# Shaping a minibinder for a Turicibacter conserved domain protein

The target is a conserved domain protein from Turicibacter, or possibly one domain of it: MITKSLILTCKFKDSLGKARSINIDTPNENITTDQINAFMRAAIETNVLLVDDNQPEVTLATIEGAEIVNKTVEKLDLAE

The starting design is a 65-residue minibinder: SKEDKEKADKLFKFFVYLSKVSGKDIPGALKNITPSMLKVIKIFAKDEDIKEKDGIYYVLFQKNN

Folding the sequences together gives this model.
Amino acid sequence: MITKSLILTCKFKDSLGKARSINIDTPNENITTDQINAFMRAAIETNVLLVDDNQPEVTLATIEGAEIVNKTVEKLDLAE
Amino acid sequence: SKEDKEKADKLFKFFVYLSKVSGKDIPGALKNITPSMLKVIKIFAKDEDIKEKDGIYYVLFQKNN
């Protein structure tokens, strides 16, 4: 059995310079770099996401990159 | 208030951009949610998909299509 999964990972630096990531576990098919960039800019500009539970003033600050991770798992039958 | 409306408009825009890259989830927790922002959240999510703990909202986002 072959199982495929797709994860969009959006990488940021927060306002303290610390690396933060947003993972989209159900990315749409055929997304473009323009759509990803617009989403990541909106995440910074709106500042609606909680970045650090202990320091609520911490915000997402800069875009560091994004990657699409394709994972393919083939289950092997080892009977006999 | 005008500031409350601006925050709600920004949240709406954020959800629109999110919907272009994802069909199911808000990836994380939301902070400083105002009543106008909650109305926006309810446009994009059902009440049973909105969870709140200690003033922090967690939402499963679903596409309208």
């Amino acid at each position: 059995m072959i199982t495929k999964s797709l994860i969009l990972t959006c990488k940021f630096k927060d306002s303290l310079g610390k690396a933060r990531s947003i993972n989209i576990d159900t990315p749409n098919e055929n997304i473009t770099t323009d759509q990803i960039n617009a989403f990541m800019r909106a995440a910074i500009e709106t500042n609606v996401l909680l970045v650090d539970d202990n320091q609520p003033e911490v915000t997402l600050a800069t875009i560091e990159g994004a990657e699409i991770v394709n994972k393919t798992v083939e289950k092997l039958d080892l009977a006999e | 208030s005008k500031e409350d409306k601006e925050k709600a408009d920004k949240l709406f825009k954020f959800f629109v951009y999110l919907s272009k890259v994802s069909g199911k989830d808000i990836p994380g927790a939301l902070k400083n949610i105002t009543p106008s922002m909650l109305k926006v959240i309810k446009i994009f999510a059902k009440d049973e998909d909105i969870k709140e703990k200690d003033g922090i909202y967690y939402v499963l986002f679903q596409k309208n299509n």

The site centres on a target helix that presents Q35, A38, F39, A42, A43 and T46, a largely nonpolar surface. It is flanked by target residues I24 to N28 on one side and the target loop N47 to L50 on the other. The binder lays its first helix against the target helix, while the loop and strand that follow form backbone hydrogen bonds with the flanks.

All structures and binding effects here are model predictions, not experimental findings. Each candidate is built from and compared with the working design, the best so far. Substitutions always refer to the binder.

## 1. I26L and K31L

With I26L and K31L, predicted binding is far weaker. In the starting design, binder I26 only grazes target L49, but binder K31 lies along target N47 to L50 and hydrogen bonds to N47 and the backbones of V48, P56 and V58. Leucine can mimic some of lysine's nonpolar stem but lacks its hydrogen-bonding tip. That is a plausible cause, although the candidate has no reliable pose and I26L may contribute. The starting design stays.

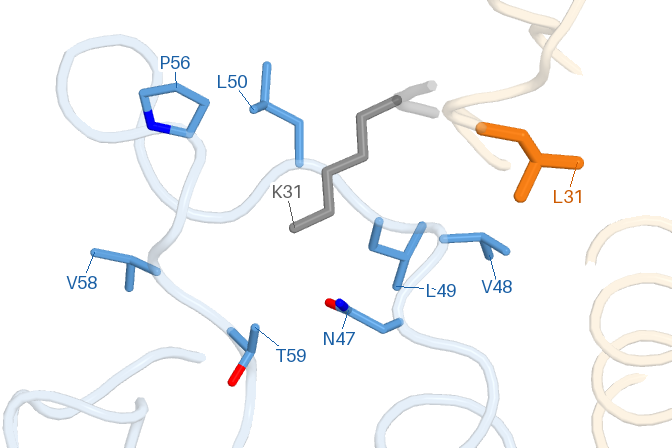
K31L overlaid on the earlier pose near target N47 to L50, P56 and V58, with the old side chain gray, the new one orange and target residues blue. Dashes in these pictures mark polar contacts in a single prediction; only those that persist from model to model count as bonds in the text.

## 2. L11V and L30F

Pairing L11V with L30F leaves predicted binding about the same. Both binder positions keep their contact with target V48, and the larger phenylalanine also reaches target L49. Among the shifts elsewhere, binder K13 gains a salt bridge to target E45, while binder S22 loses its hydrogen bond to target T26. The patch seems to accept other nonpolar shapes without rewarding them, and neither substitution is kept.

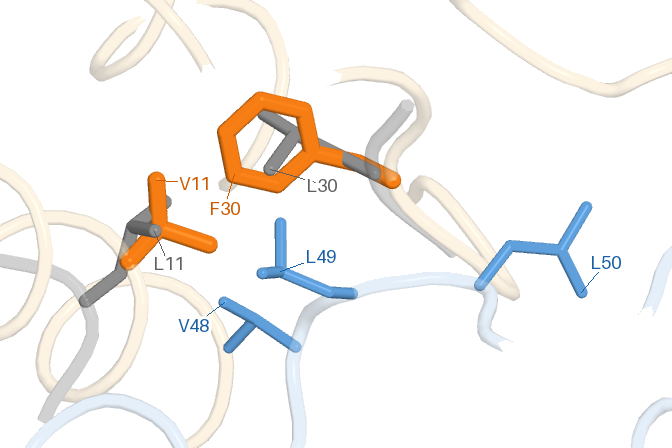
L30F and L11V beside target V48, L49 and L50.

## 3. F14Q and Y17E

F14Q and Y17E make the modelled interaction much weaker. Binder F14 spreads across target F39, A42, A43, T46, V48 and L49, and binder Y17, a helical turn along, covers target A38, F39 and A42. With both rings gone, the binder cannot be placed with confidence. An amide and a carboxylate probably pay heavily for leaving water to face such a nonpolar surface. The pair is dropped.

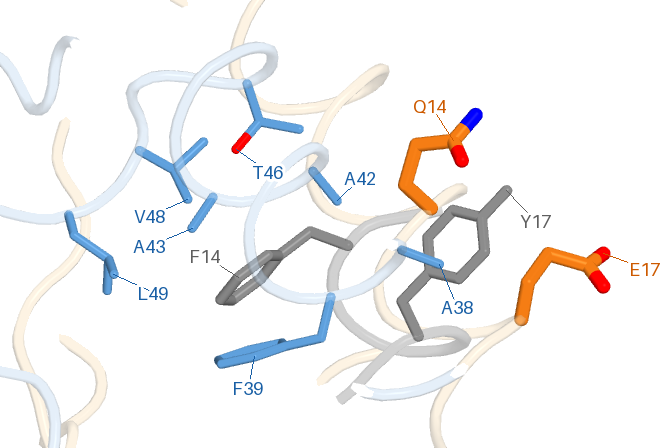
F14Q and Y17E superimposed on the earlier pose, facing target A38, F39, A42, T46 and V48.

## 4. L18Y and K31W

The candidate carrying L18Y and K31W is far inferior by the score. Binder L18 rests against target F39, where tyrosine would need room for a ring and a hydroxyl. At binder position 31, tryptophan replaces a slim, flexible chain that reaches the backbone of target P56 and V58. Crowding and lost hydrogen bonds are both reasonable guesses, but there is no dependable structure to check them against. The working design is unchanged.

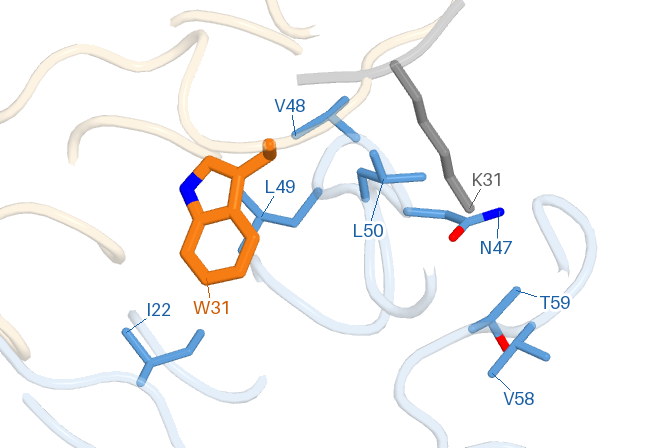
K31W placed on the earlier pose among target N47 to L50, V58 and T59.

## 5. F14H and S22N

After F14H and S22N, the modelled interaction gets much weaker. Histidine keeps a ring at binder position 14, but a smaller and more polar one, which may suit target A42, A43 and V48 poorly. Asparagine could also disturb the hydrogen bond from binder S22 to target T26. No convincing complex emerges to distinguish these explanations, and both substitutions are discarded.

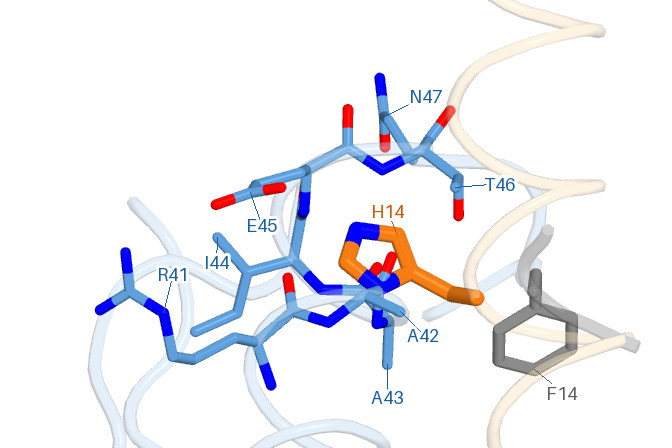
F14H overlaid on the earlier pose alongside target residues R41 to N47.

## 6. S22T and A29I

S22T and A29I together give far weaker predicted binding. Binder A29 sits against target L50 and shares a backbone hydrogen bond with it, so there may be little space for isoleucine. Threonine retains the hydroxyl of binder S22 but adds a methyl group near target T26. The candidate's placement is uncertain, which leaves crowding as an inference, and the starting design remains in place.

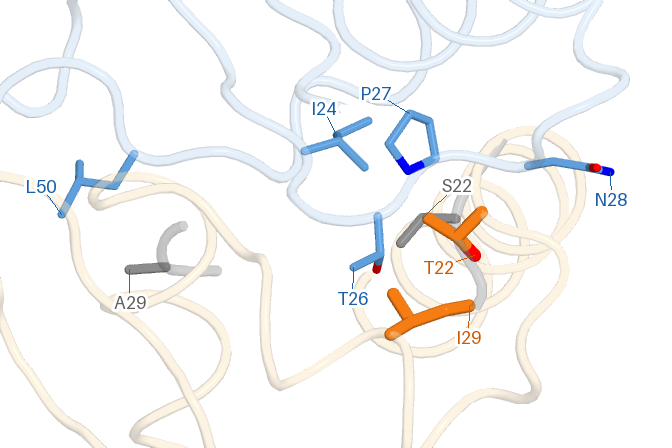
S22T and A29I with target I24, T26, P27, N28 and L50.

## 7. K10S and K39E

With K10S and K39E, predicted binding is stronger. Binder K10 leans on target T46, which the shorter serine only brushes. Binder position 39, in the second helix, makes no lasting target contact as either lysine or glutamate, and the hydrogen bond from binder S22 to target T26 disappears.

These contacts do not explain the gain. The binder's more negative charge might matter, but neither substitution can be credited alone. This candidate becomes the working design.

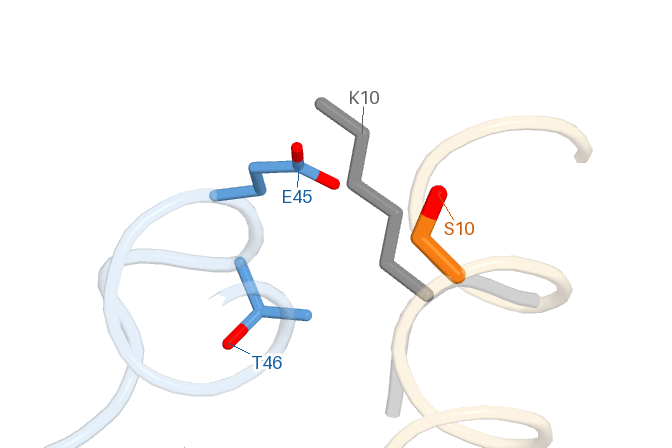
K10S next to target E45 and T46.

## 8. L11N and V21Y

Introducing L11N and V21Y makes the modelled interaction far weaker. Binder V21 nestles against target Q35 and F39 while its backbone bonds to that of target N28, and tyrosine may be too large to preserve this arrangement. Asparagine meanwhile puts a polar group where binder L11 meets the nonpolar target V48. Either could account for the lack of a trustworthy pose, and neither is carried forward.

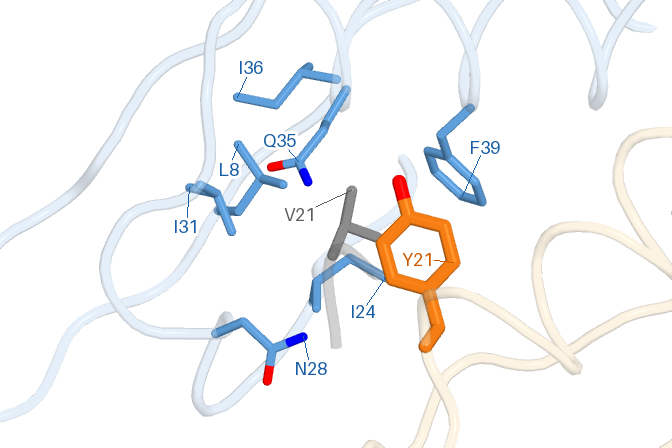
V21Y superimposed on the earlier pose, surrounded by target N28, I31, Q35, I36 and F39.

## 9. K31V and N32V

K31V with N32V is far inferior to the working design by the score. Binder N32 has only a glancing contact with target N47, so suspicion falls mainly on binder position 31. Valine generally suits strands, but it cannot reproduce lysine's reach or its bonds to the backbone of target P56 and V58. The prediction settles on no clear binding mode, and the pair is set aside.

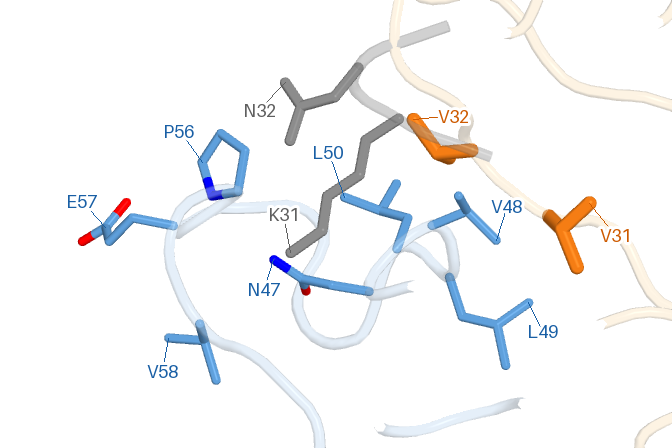
K31V and N32V on the earlier pose, near target N47 to L50 and P56 to V58.

## 10. S22Q and P27K

When S22Q and P27K go in, the modelled interaction gets stronger. Glutamine at binder position 22 skims target I24, T26, P27 and N28, just as serine does in the working design. Binder position 27 has no steady contact immediately before or after the change, and binder S19 loses a backbone hydrogen bond to target N28.

Again, the contacts offer no clear reason. Replacing proline frees a backbone NH and might ease the geometry of the binder's first strand, but that is speculation. Both substitutions join the working design.

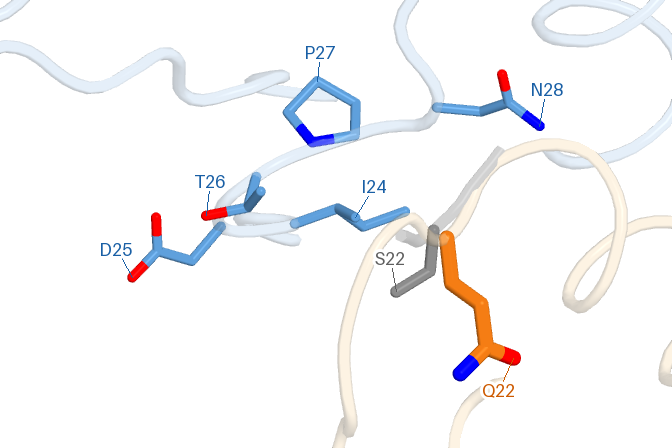
S22Q beside target residues I24 to N28.

## 11. G23P and K24R

G23P and K24R leave predicted binding much weaker. Binder G23 forms a backbone hydrogen bond with target T26. Proline, which has no backbone NH, loses it and rests on target P27 and N28 instead.

Binder K24 has a salt bridge with target D25, whereas arginine, despite its equal charge, merely grazes target T26. Contacts from binder V21 to target Q35 and from binder I26 to target I24 also vanish, suggesting that the whole loop shifts. The candidate is not kept.

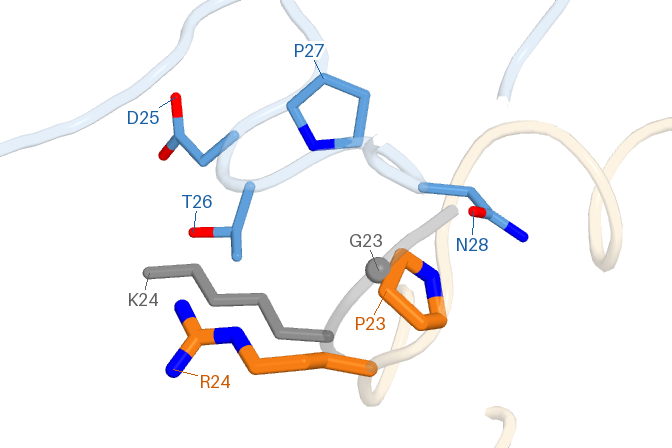
G23P and K24R against target D25, T26, P27 and N28.

## 12. Y17L and I26F

The candidate with Y17L and I26F is roughly level by the score. Leucine at binder position 17 still covers target A38 and F39 but misses A42. Phenylalanine at binder position 26 keeps target I24 and adds I22, while binder K24 no longer lies against target D25. Gains and losses may cancel, and an aromatic ring at position 17 appears dispensable in this pairing. The working design stays as it is.

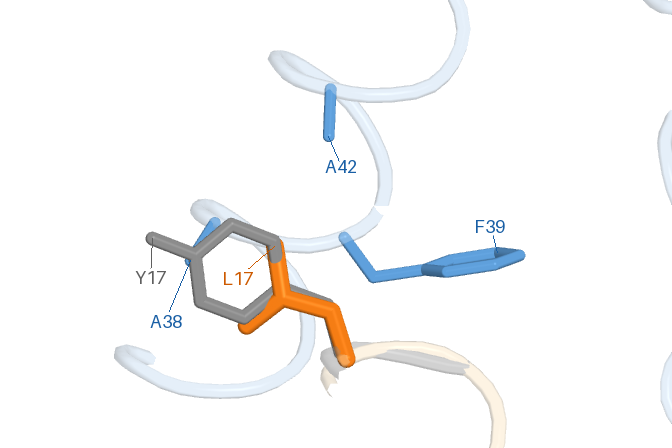
Y17L facing target A38, F39 and A42.

## 13. L11R and K63I

Combining L11R and K63I makes predicted binding far weaker. Binder K63 hardly meets target N28, while binder L11 sits directly on target V48. A long, charged arginine on that nonpolar spot seems the likelier problem, although isoleucine could also unsettle the binder's tail. No reliable pose is available to decide, and both are dropped.

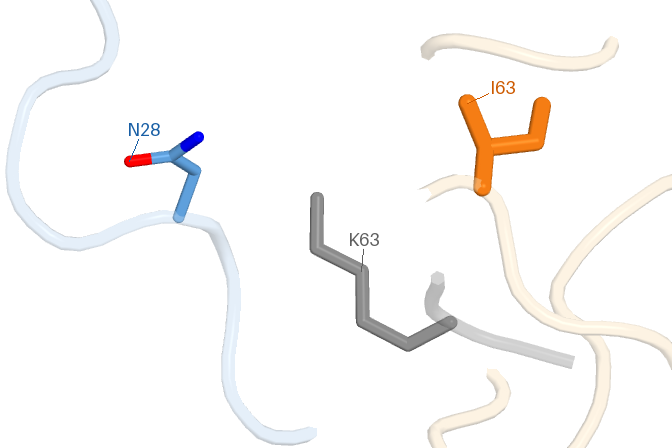
K63I overlaid on the earlier pose near target N28.

## 14. Q22S and G23S

With Q22S and G23S, the modelled interaction gets much weaker. Binder position 22 returns to serine with the same faint contacts. The new binder S23 keeps the backbone bond to target T26 and adds hydrogen bonds to target T26 and N28. Binder S19 and V21 gain contacts too, but packing is lost between binder K24 and target D25, and between binder I26 and target I24.

Extra hydrogen bonds evidently do not guarantee a better prediction. The loop may need a backbone shape that glycine adopts most easily, though losing binder Q22 could also matter. The working design retains Q22 and G23.

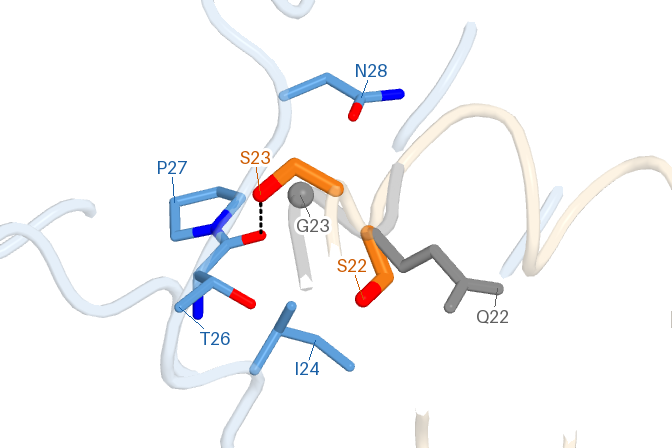
G23S and Q22S with target I24, T26, P27 and N28.

## 15. V21Y and K31L

V21Y plus K31L is far inferior by the score. As in the earlier candidates containing either substitution, the binder has no well-defined position on the target. The likely costs are the same: excess bulk near target Q35 and F39, and no amine to bond with target P56 and V58. Neither has been tested alone, so their shares are unknown. The pair is rejected.

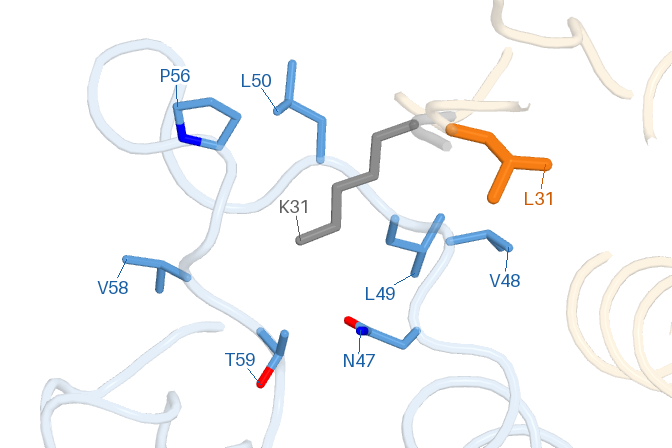
K31L placed on the earlier pose beside target N47 to L50, P56 and V58.

## 16. L11T and Y17P

For L11T and Y17P, predicted binding is much weaker. Proline removes the ring covering target A38, F39 and A42, and probably distorts the binder's first helix. Threonine resembles the valine tolerated at binder position 11 in candidate 2, but brings a hydroxyl toward target V48. The resulting complex is too uncertain to confirm either idea, and the working design stands.

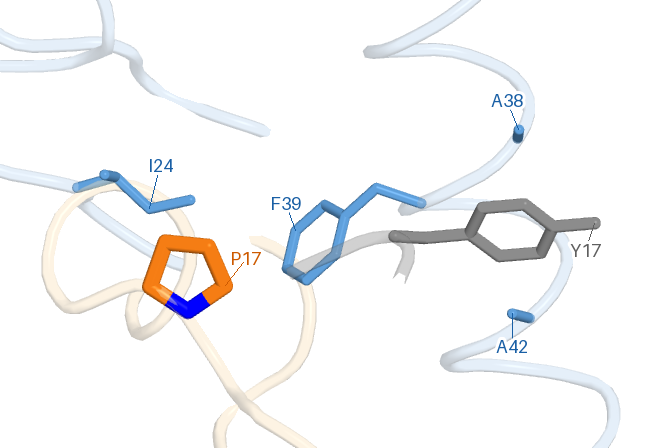
Y17P superimposed on the earlier pose, with target I24, A38, F39 and A42.

## The final design and what this target wants

The best design is candidate 10, which carries K10S, S22Q, P27K and K39E. Its interface is confidently modelled, and its predicted binding is far stronger than that of the starting design.

Its sequence is: SKEDKEKADSLFKFFVYLSKVQGKDIKGALKNITPSMLEVIKIFAKDEDIKEKDGIYYVLFQKNN

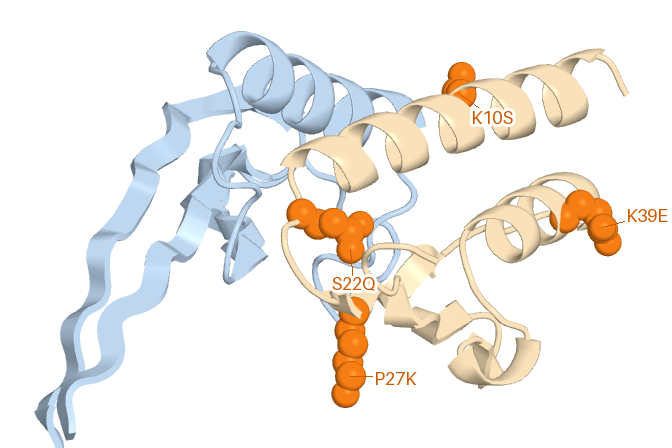
The final complex, with the target pale blue, the binder pale orange and the side chains that differ from the start shown as orange spheres.

The predictions favor a nonpolar face on the binder's first helix. Binder F14 lies at its centre, with L11, Y17, L18 and V21 helping to cover the surface around target F39, A42 and V48. Valine at binder position 11 and leucine at 17 appear acceptable, as does phenylalanine at 26 or 30 in the strand.

On the flanks, the predictions favor backbone hydrogen bonds and well-placed lysines. That means glycine at binder position 23 against target T26, lysine at 24 beside target D25, a small residue at 29 against target L50, and lysine at 31 reaching the backbone of target P56 and V58.

Because substitutions come in pairs, these preferences are inferences. They argue against polar replacements or proline on the helical face, extra bulk at binder positions 18, 21 and 29, and any of the tested replacements for binder G23 or K31. The predicted gains come from varying the periphery while leaving this core intact.